Designing a minibinder against a THUMP domain-containing protein

The target, from unclassified Theionarchaea and possibly one domain of a larger protein: MFYLVTTPVNRQYDGMWEIQWAVENCKVIKTRYKGLFLIEADEEALQKIKDYETTAIYRVIPLDAVVSAQLPDITKETITIAQKKLKKGESFAVRCKRRGFSVSSKEIEQKIGAQIVETFKNPVNLDNPDKVVLIEIIDKKAGISILKKDGIVKKEVIEL

The starting binder, 63 residues long: NKEFRREVKIRMVFLRRDFWSKVAEIAAESGGSEDFKNSPEFKALKKEFKKEHKALKELLKSQ

Structure prediction before any mutation:
């Protein structure tokens, strides 16, 4: 299972090391962006990171899938995930963050949101959704998650 | 005591940095092979780090 991890730009190695101590046998996957990396680990990793005393971790985001950063691929995979994770009547919002050159984040949000409404009939609530459809674009790849409110681990960063 | 907890957390950062610096030295001596993880030197280093790390964790819990 993949997770996206954010740190201060000047402390990414502290964050990588803290995660490696929290999660045995995780694989760290660097990106070209400072303060941003992926890990590959089991399902227990999120709780282990939450319980560990970190100093250099902002967020840990579980990814339901990683696909090519092309709108058709993102759309298809998001619908597949929503079929499993978006319950009847739950409100949602699509939120996209982009790093690198790619399709507009607003275009992705609008098109994916429309496809979910068309396919599943779930209501949209941009301000306070029951579920967030999170799309994280890193160059040519897109991480896709459908998360309840507390699905992202947020941690305190300690200034040295 | 917020200042005490901050000091302990900072000590943990430098303990981790020191450990990984020493691991990098051992790994370089092995020519990049993962076999260094079976060496007595690595195992001793890891054991000492775990001991020190546990002691710092206990200090955080006692507050």
């Amino acid at each position: 299972m993949f997770y996206l991890v954010t740190t201060p730009v000047n402390r990414q190695y502290d964050g990588m090391w803290e995660i490696q101590w929290a999660v045995e046998n995780c694989k760290v996957i660097k990106t070209r962006y400072k303060g941003l990396f992926l890990i590959e680990a089991d399902e227990e990793a999120l709780q282990k990171i939450k319980d560990y005393e970190t100093t250099a971790i902002y967020r840990v985001i579980p990814l339901d899938a990683v696909v090519s950063a092309q709108l058709p691929d993102i759309t298809k995979e998001t619908i597949t995930i929503a079929q499993k994770k978006l319950k009847k009547g739950e409100s949602f919002a699509v939120r996209c963050k982009r790093r690198g050159f790619s399709v507009s984040s607003k275009e992705i949000e609008q098109k994916i949101g429309a496809q979910i409404v068309e396919t599943f009939k779930n209501p949209v609530n941009l301000d306070n959704p029951d579920k967030v459809v999170l799309i994280e674009i890193i160059d040519k790849k897109a991480g896709i998650s459908i998360l309840k409110k507390d699905g992202i681990v947020k941690k305190e960063v300690i200034e040295l | 005591n917020k200042e005490f907890r901050r000091e302990v957390k900072i000590r943990m950062v430098f303990l981790r940095r020191d450990f990984w610096s020493k691991v990098a030295e051992i790994a370089a001596e092995s020519g990049g092979s993962e076999d260094f993880k079976n060496s007595p030197e690595f195992k001793a280093l890891k054991k000492e780090f775990k001991k020190e790390h546990k002691a710092l964790k206990e200090l955080l819990k006692s507050q």

The site combines a helical patch of the target, including D14, W17, E18 and W21, with loops bearing R11, Y52 to T55 and the tail from E156 to L160. The binder meets it with helices 1 and 3. Every structure and binding effect here is a computed prediction, not a measurement. Each design is compared with the incumbent, the best so far, which at first is the starting binder.

1. Do R17K and F19Y, both in helix 1, do anything to binding? Result: Yes, they are predicted to weaken it. In the incumbent, binder R17 forms a salt bridge with target D14 and rests against target W17, close to the like charge of target R11. Binder F19 lies against target W21. Both edits are conservative, yet the design cannot be placed reliably on the target, so we have no new contacts to read.

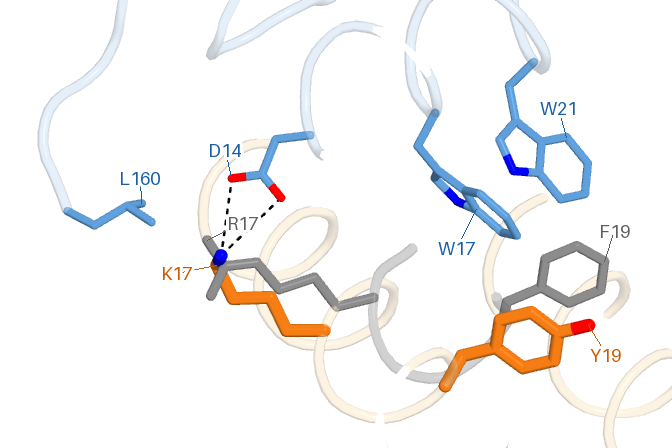
R17K and F19Y near target D14, W17, W21 and L160, with old side chains gray, new ones orange and target residues blue. In every panel, a dashed line is a polar contact in that particular model; the text follows the consensus of the predictions, so the two can differ.

2. Would R17K with F49W, in helix 3, count as affinity maturation? Result: No, predicted affinity erodes. Binder F49 is another ring touching target W21. Tryptophan enlarges it, while lysine keeps the charge at 17 but lacks arginine's flat guanidinium group. Again no dependable pose emerges, and either edit could be responsible.

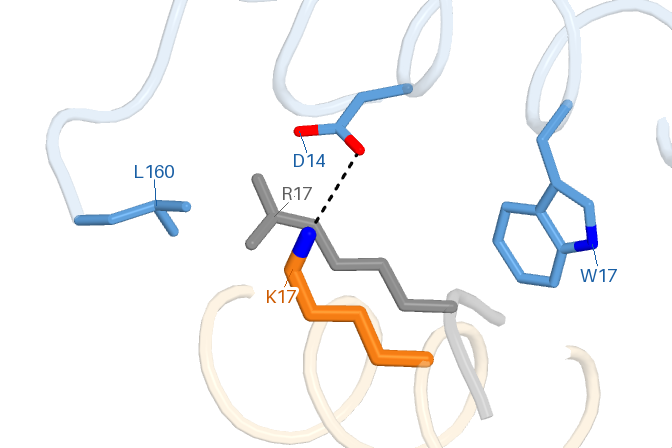
R17K with target D14, W17 and L160.

3. What would you expect F19D and F49W to do to binding strength? Result: Probably weaken it. Both binder phenylalanines that touch target W21 change at once, one to a small acid and the other to a bulkier ring. Lost nonpolar packing is a plausible cause, but the binding mode is too uncertain to tell.

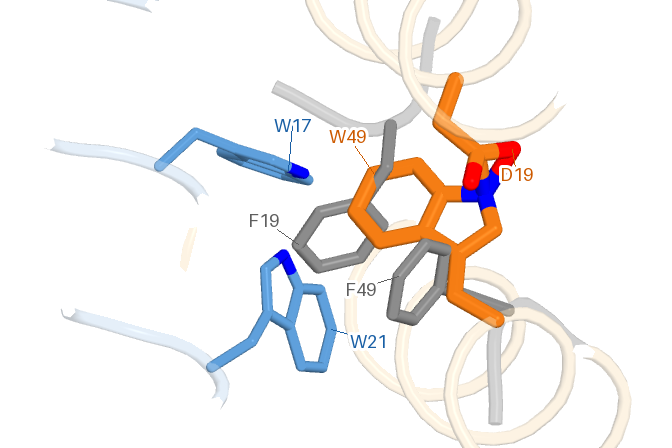
F19D and F49W with target W17 and W21.

4. Do R17N and F49S affect binding at all? Result: Yes, modelled binding weakens. Asparagine cannot make the salt bridge to target D14, and serine offers target W21 no ring. Either loss might explain why this design finds no convincing position.

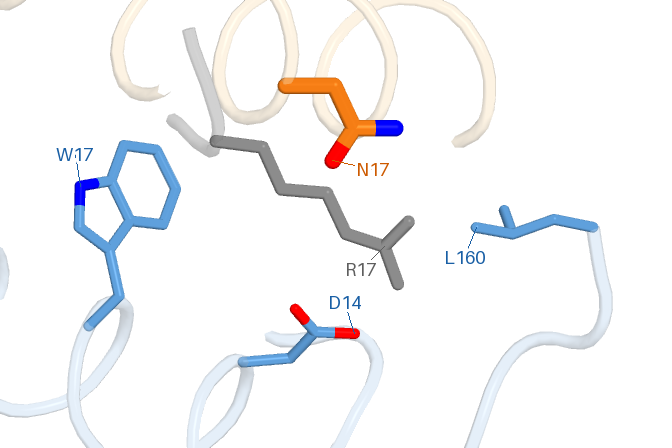
R17N with target D14, W17 and L160.

5. Would R17A with L60E be an affinity-maturing change? Result: No, computed affinity falls. Alanine removes the charge and reach of binder R17. Late in helix 3, binder L60 leans on target E53, so glutamate could put acid beside acid. With no trustworthy pose, both explanations remain guesses.

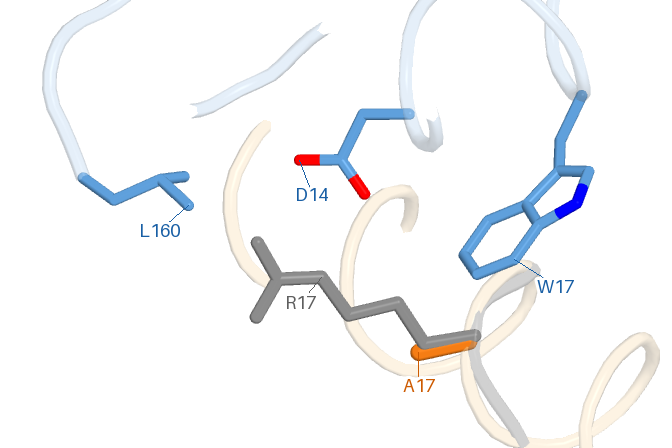
R17A, laid onto the earlier design's pose, with target D14, W17 and L160.

6. What do you expect from V13M alone, in helix 1? Result: Probably weaker binding. Binder V13 sits against target T55 and L160. Methionine is also nonpolar, yet this single edit leaves the docking unresolved. We may infer that the spot suits a compact, branched side chain better than a long one.

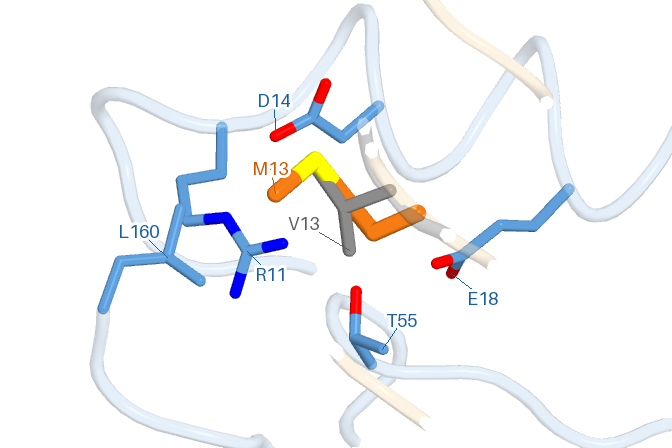
V13M with target R11, D14, E18, T55 and L160.

7. Do R6M and F49W make any difference to binding? Result: Yes, the prediction is weaker. Early in helix 1, binder R6 lies along target I158 and hydrogen-bonds to the backbone of target E159. Methionine's side chain cannot donate such a bond, but F49W comes with it and no clear pose results, so we cannot divide the blame.

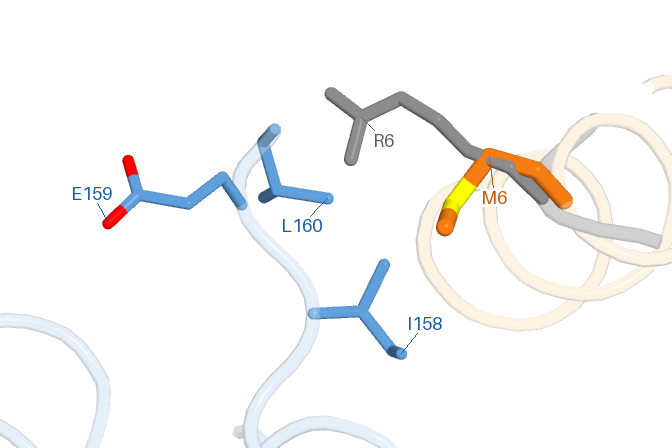
R6M with target I158, E159 and L160.

8. Would R16D and W20M, both in helix 1, mature affinity? Result: Yes, predicted affinity rises greatly, and this becomes the incumbent. Binder R16 had a salt bridge to target E18, a hydrogen bond to target Y52 and packing against target W21. D16 gives these up and touches target W17, despite the nearby like charge of target E18. Binder M20 keeps the contact W20 had with target W17. Elsewhere, binder F19 and V23 now reach target W17, and binder K46 reaches target W21. Perhaps two smaller side chains let the binder close around the target's tryptophans, though neither edit can take the credit alone.

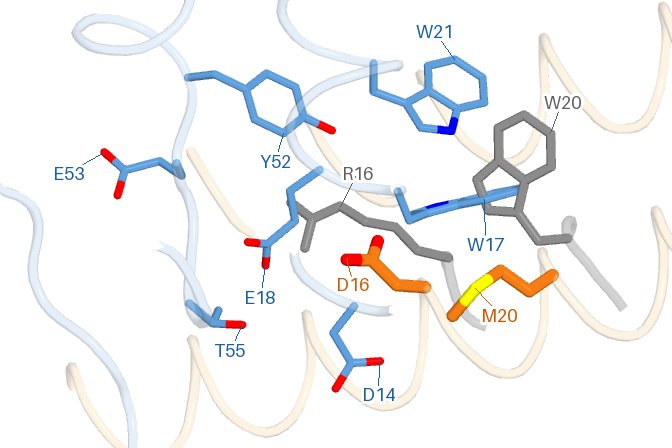
R16D and W20M with target D14, W17, E18, W21, Y52, E53 and T55.

9. What would you expect of D16Q with F49Y? Result: Probably weaker binding. Binder Q16 removes the like-charge pairing and touches target W17 and E18. Binder Y49 stays on target W21 and adds a hydrogen bond to target Y52. Both look helpful, so the contacts do not explain the outcome.

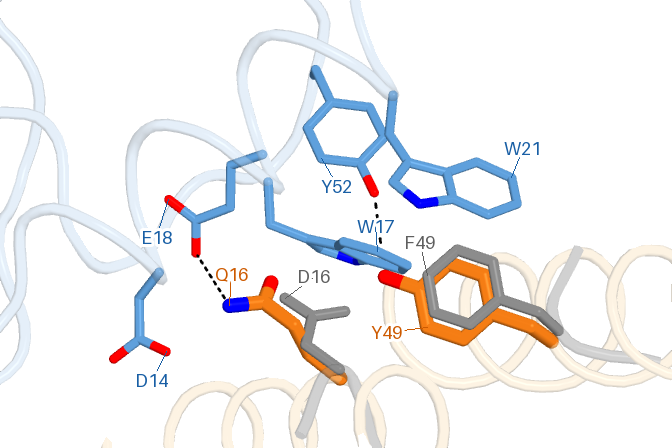
D16Q and F49Y with target D14, W17, E18, W21 and Y52.

10. Do I10R, in helix 1, and F49W do anything to binding? Result: Yes, they weaken it in the prediction. Binder I10 only grazes target I158 and L160. R10 rests on target L160 and bonds to the backbone of target E159, but binder R6 loses its own bond there, so this is a swap. Binder W49 spans target W17 and W21, while binder M12 leaves target E53. Every design containing F49W has lost, though always with a second edit.

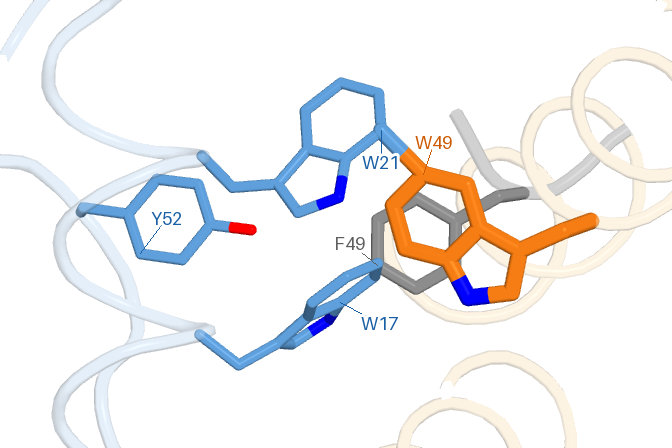
F49W with target W17, W21 and Y52.

11. Would V13E with H53W, in helix 3, count as maturation? Result: No, computed affinity erodes. The binder adopts a different pose. Its residue 13 leaves target T55 and L160 for target W21. Binder H53 touched and hydrogen-bonded to target Y52, whereas W53 bonds to target D14 and lies against target D14, W17 and W21. This fits a preference for valine at 13, although the tryptophan could equally drive the move.

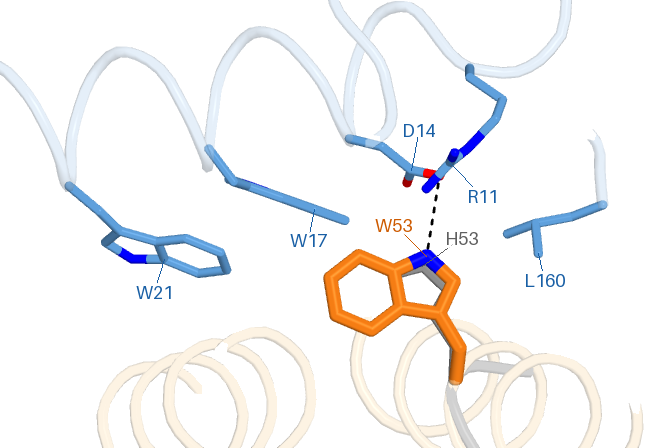
H53W, with the old binder laid onto the new pose, and target R11, D14, W17, W21 and L160.

12. What should K46V alone, in helix 3, do to binding strength? Result: Probably weaken it. Binder K46 lies against target W21 and forms a salt bridge with target E24, while V46 keeps no lasting contact. Binder R6 and H53 gain some packing, but binder K9 loses its bridge to target E156, M12 leaves target E53 and V23 leaves target W17. Lysine's length and charge seem to help seat the whole binder.

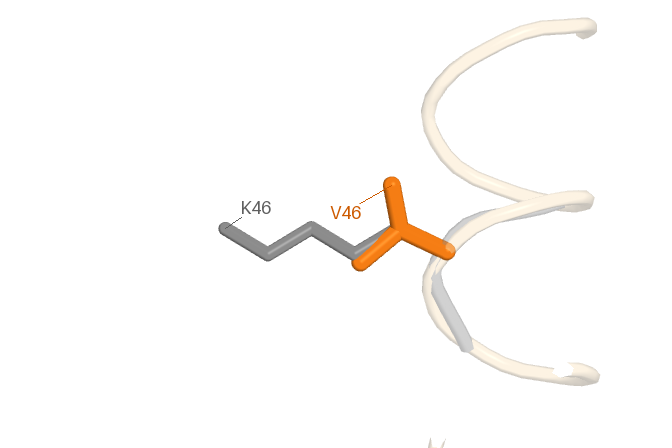
K46V, with the old binder laid onto the new pose and no target residue close enough to draw.

13. Does K9N, in helix 1, together with K46V change binding? Result: Yes, it is expected to weaken. Binder K9 bridges target E53 and E156 and bonds to the backbone of target T54. N9 still touches target T55 and I158 and hydrogen-bonds to target E53, but it can form no salt bridge. Binder V46 again has no stable partner. Since K46V loses by itself, the cost of K9N is uncertain.

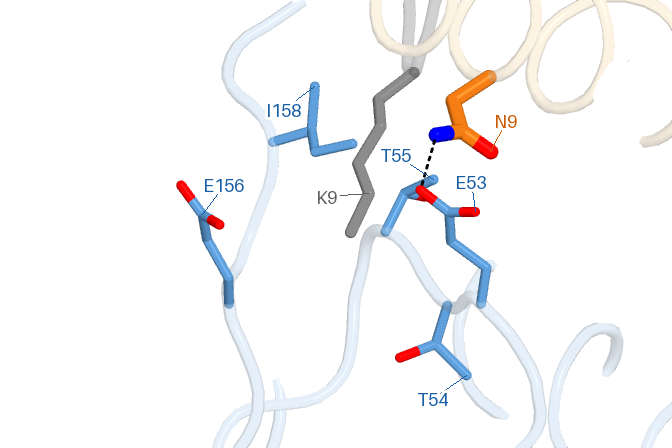
K9N with target E53, T54, T55, E156 and I158.

14. Would R6Y and M20F be affinity-maturing edits? Result: No, predicted affinity drops sharply. Binder Y6 keeps a bond to the backbone of target E159 and touches target I158, and binder F20 stays on target W17. Other contacts are gained, but binder K9 loses target E156, M12 loses target E53 and K46 no longer rests on target W21. A rigid ring at 20 may hinder seating, as the original tryptophan may have done, but Y6 could be responsible instead.

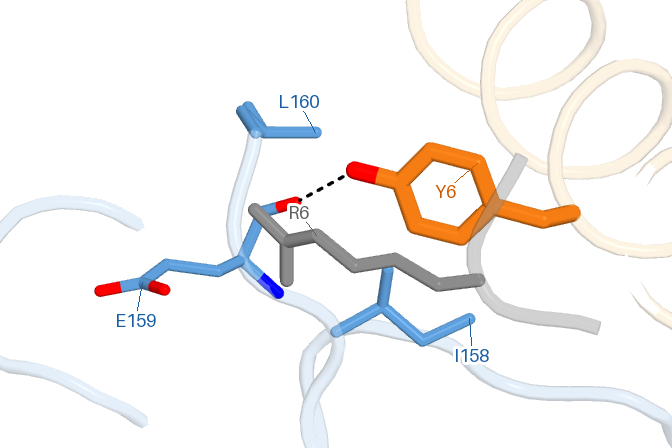
R6Y with target I158, E159 and L160.

15. What would you expect V23F alone, in helix 1, to do? Result: Probably strengthen binding, and by a wide margin, so it becomes the incumbent, with R16D and W20M retained. Binder V23 touched only target W17, while F23 reaches both target W17 and W21. The gain belongs to this one edit, probably because the larger ring covers more of the tryptophans' nonpolar surface.

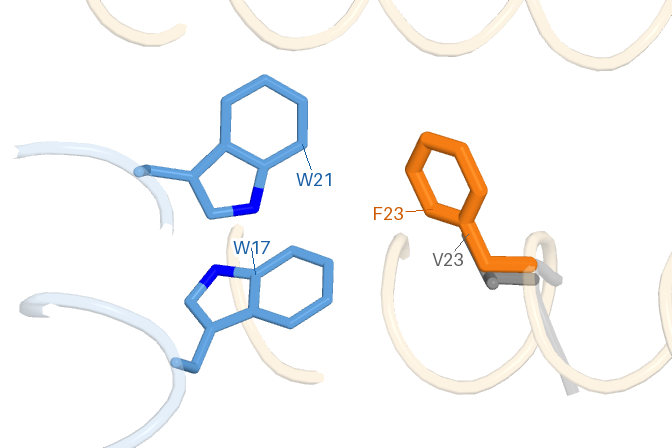
V23F with target W17 and W21.

16. Do L45F and H53R, both in helix 3, do anything to binding? Result: Yes, they are predicted to strengthen it, giving a new incumbent. Binder L45 had no consistent partner, and F45 joins the packing around target W17. Binder R53 gives up histidine's hydrogen bond to target Y52 but still rests on it, adding a salt bridge to target E18 and a bond to the backbone of target E53. Binder M20 gains target Y13. In exchange, binder F23 leaves target W21, and binder K9 and D16 lose hydrogen bonds to target T54 and W17, respectively. Either edit, or both, could supply the gain.

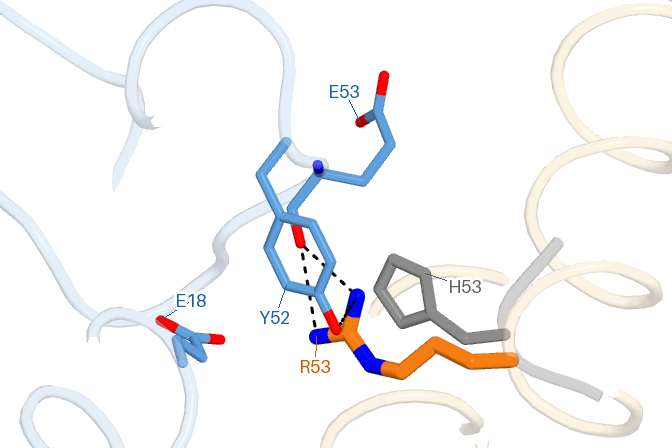
H53R with target E18, Y52 and E53.

The best design overall carries R16D, W20M, V23F, L45F and H53R. It is predicted to bind far better than the start, with a confidently modelled interface.

Its sequence: NKEFRREVKIRMVFLDRDFMSKFAEIAAESGGSEDFKNSPEFKAFKKEFKKERKALKELLKSQ

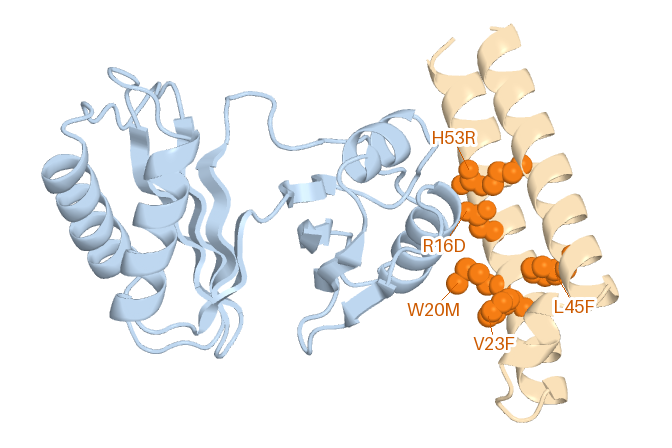
The final complex, with the target pale blue, the binder pale orange and side chains that differ from the start as orange spheres.

What does this target want from a binder? The predictions favor a nonpolar enclosure for target W17, built from binder F19, M20, F23, F45 and F49 alongside a short D16, with binder K46, F49 and K50 covering target W21. Around that core they favor long, positive side chains: binder K9 at target E53 and E156, R17 at target D14, R53 at target E18, and R6 at the backbone of target E159. Binder position 13 appears to need a compact nonpolar residue against target T55 and L160.

The single edits give the firmest guidance: phenylalanine over valine at 23, valine over methionine at 13, and lysine over valine at 46. Paired edits argue more tentatively against replacing binder R6, R17 or F49, or putting a ring at 20. Extra bulk is favored only in particular places, and a new contact is no guarantee of better predicted binding.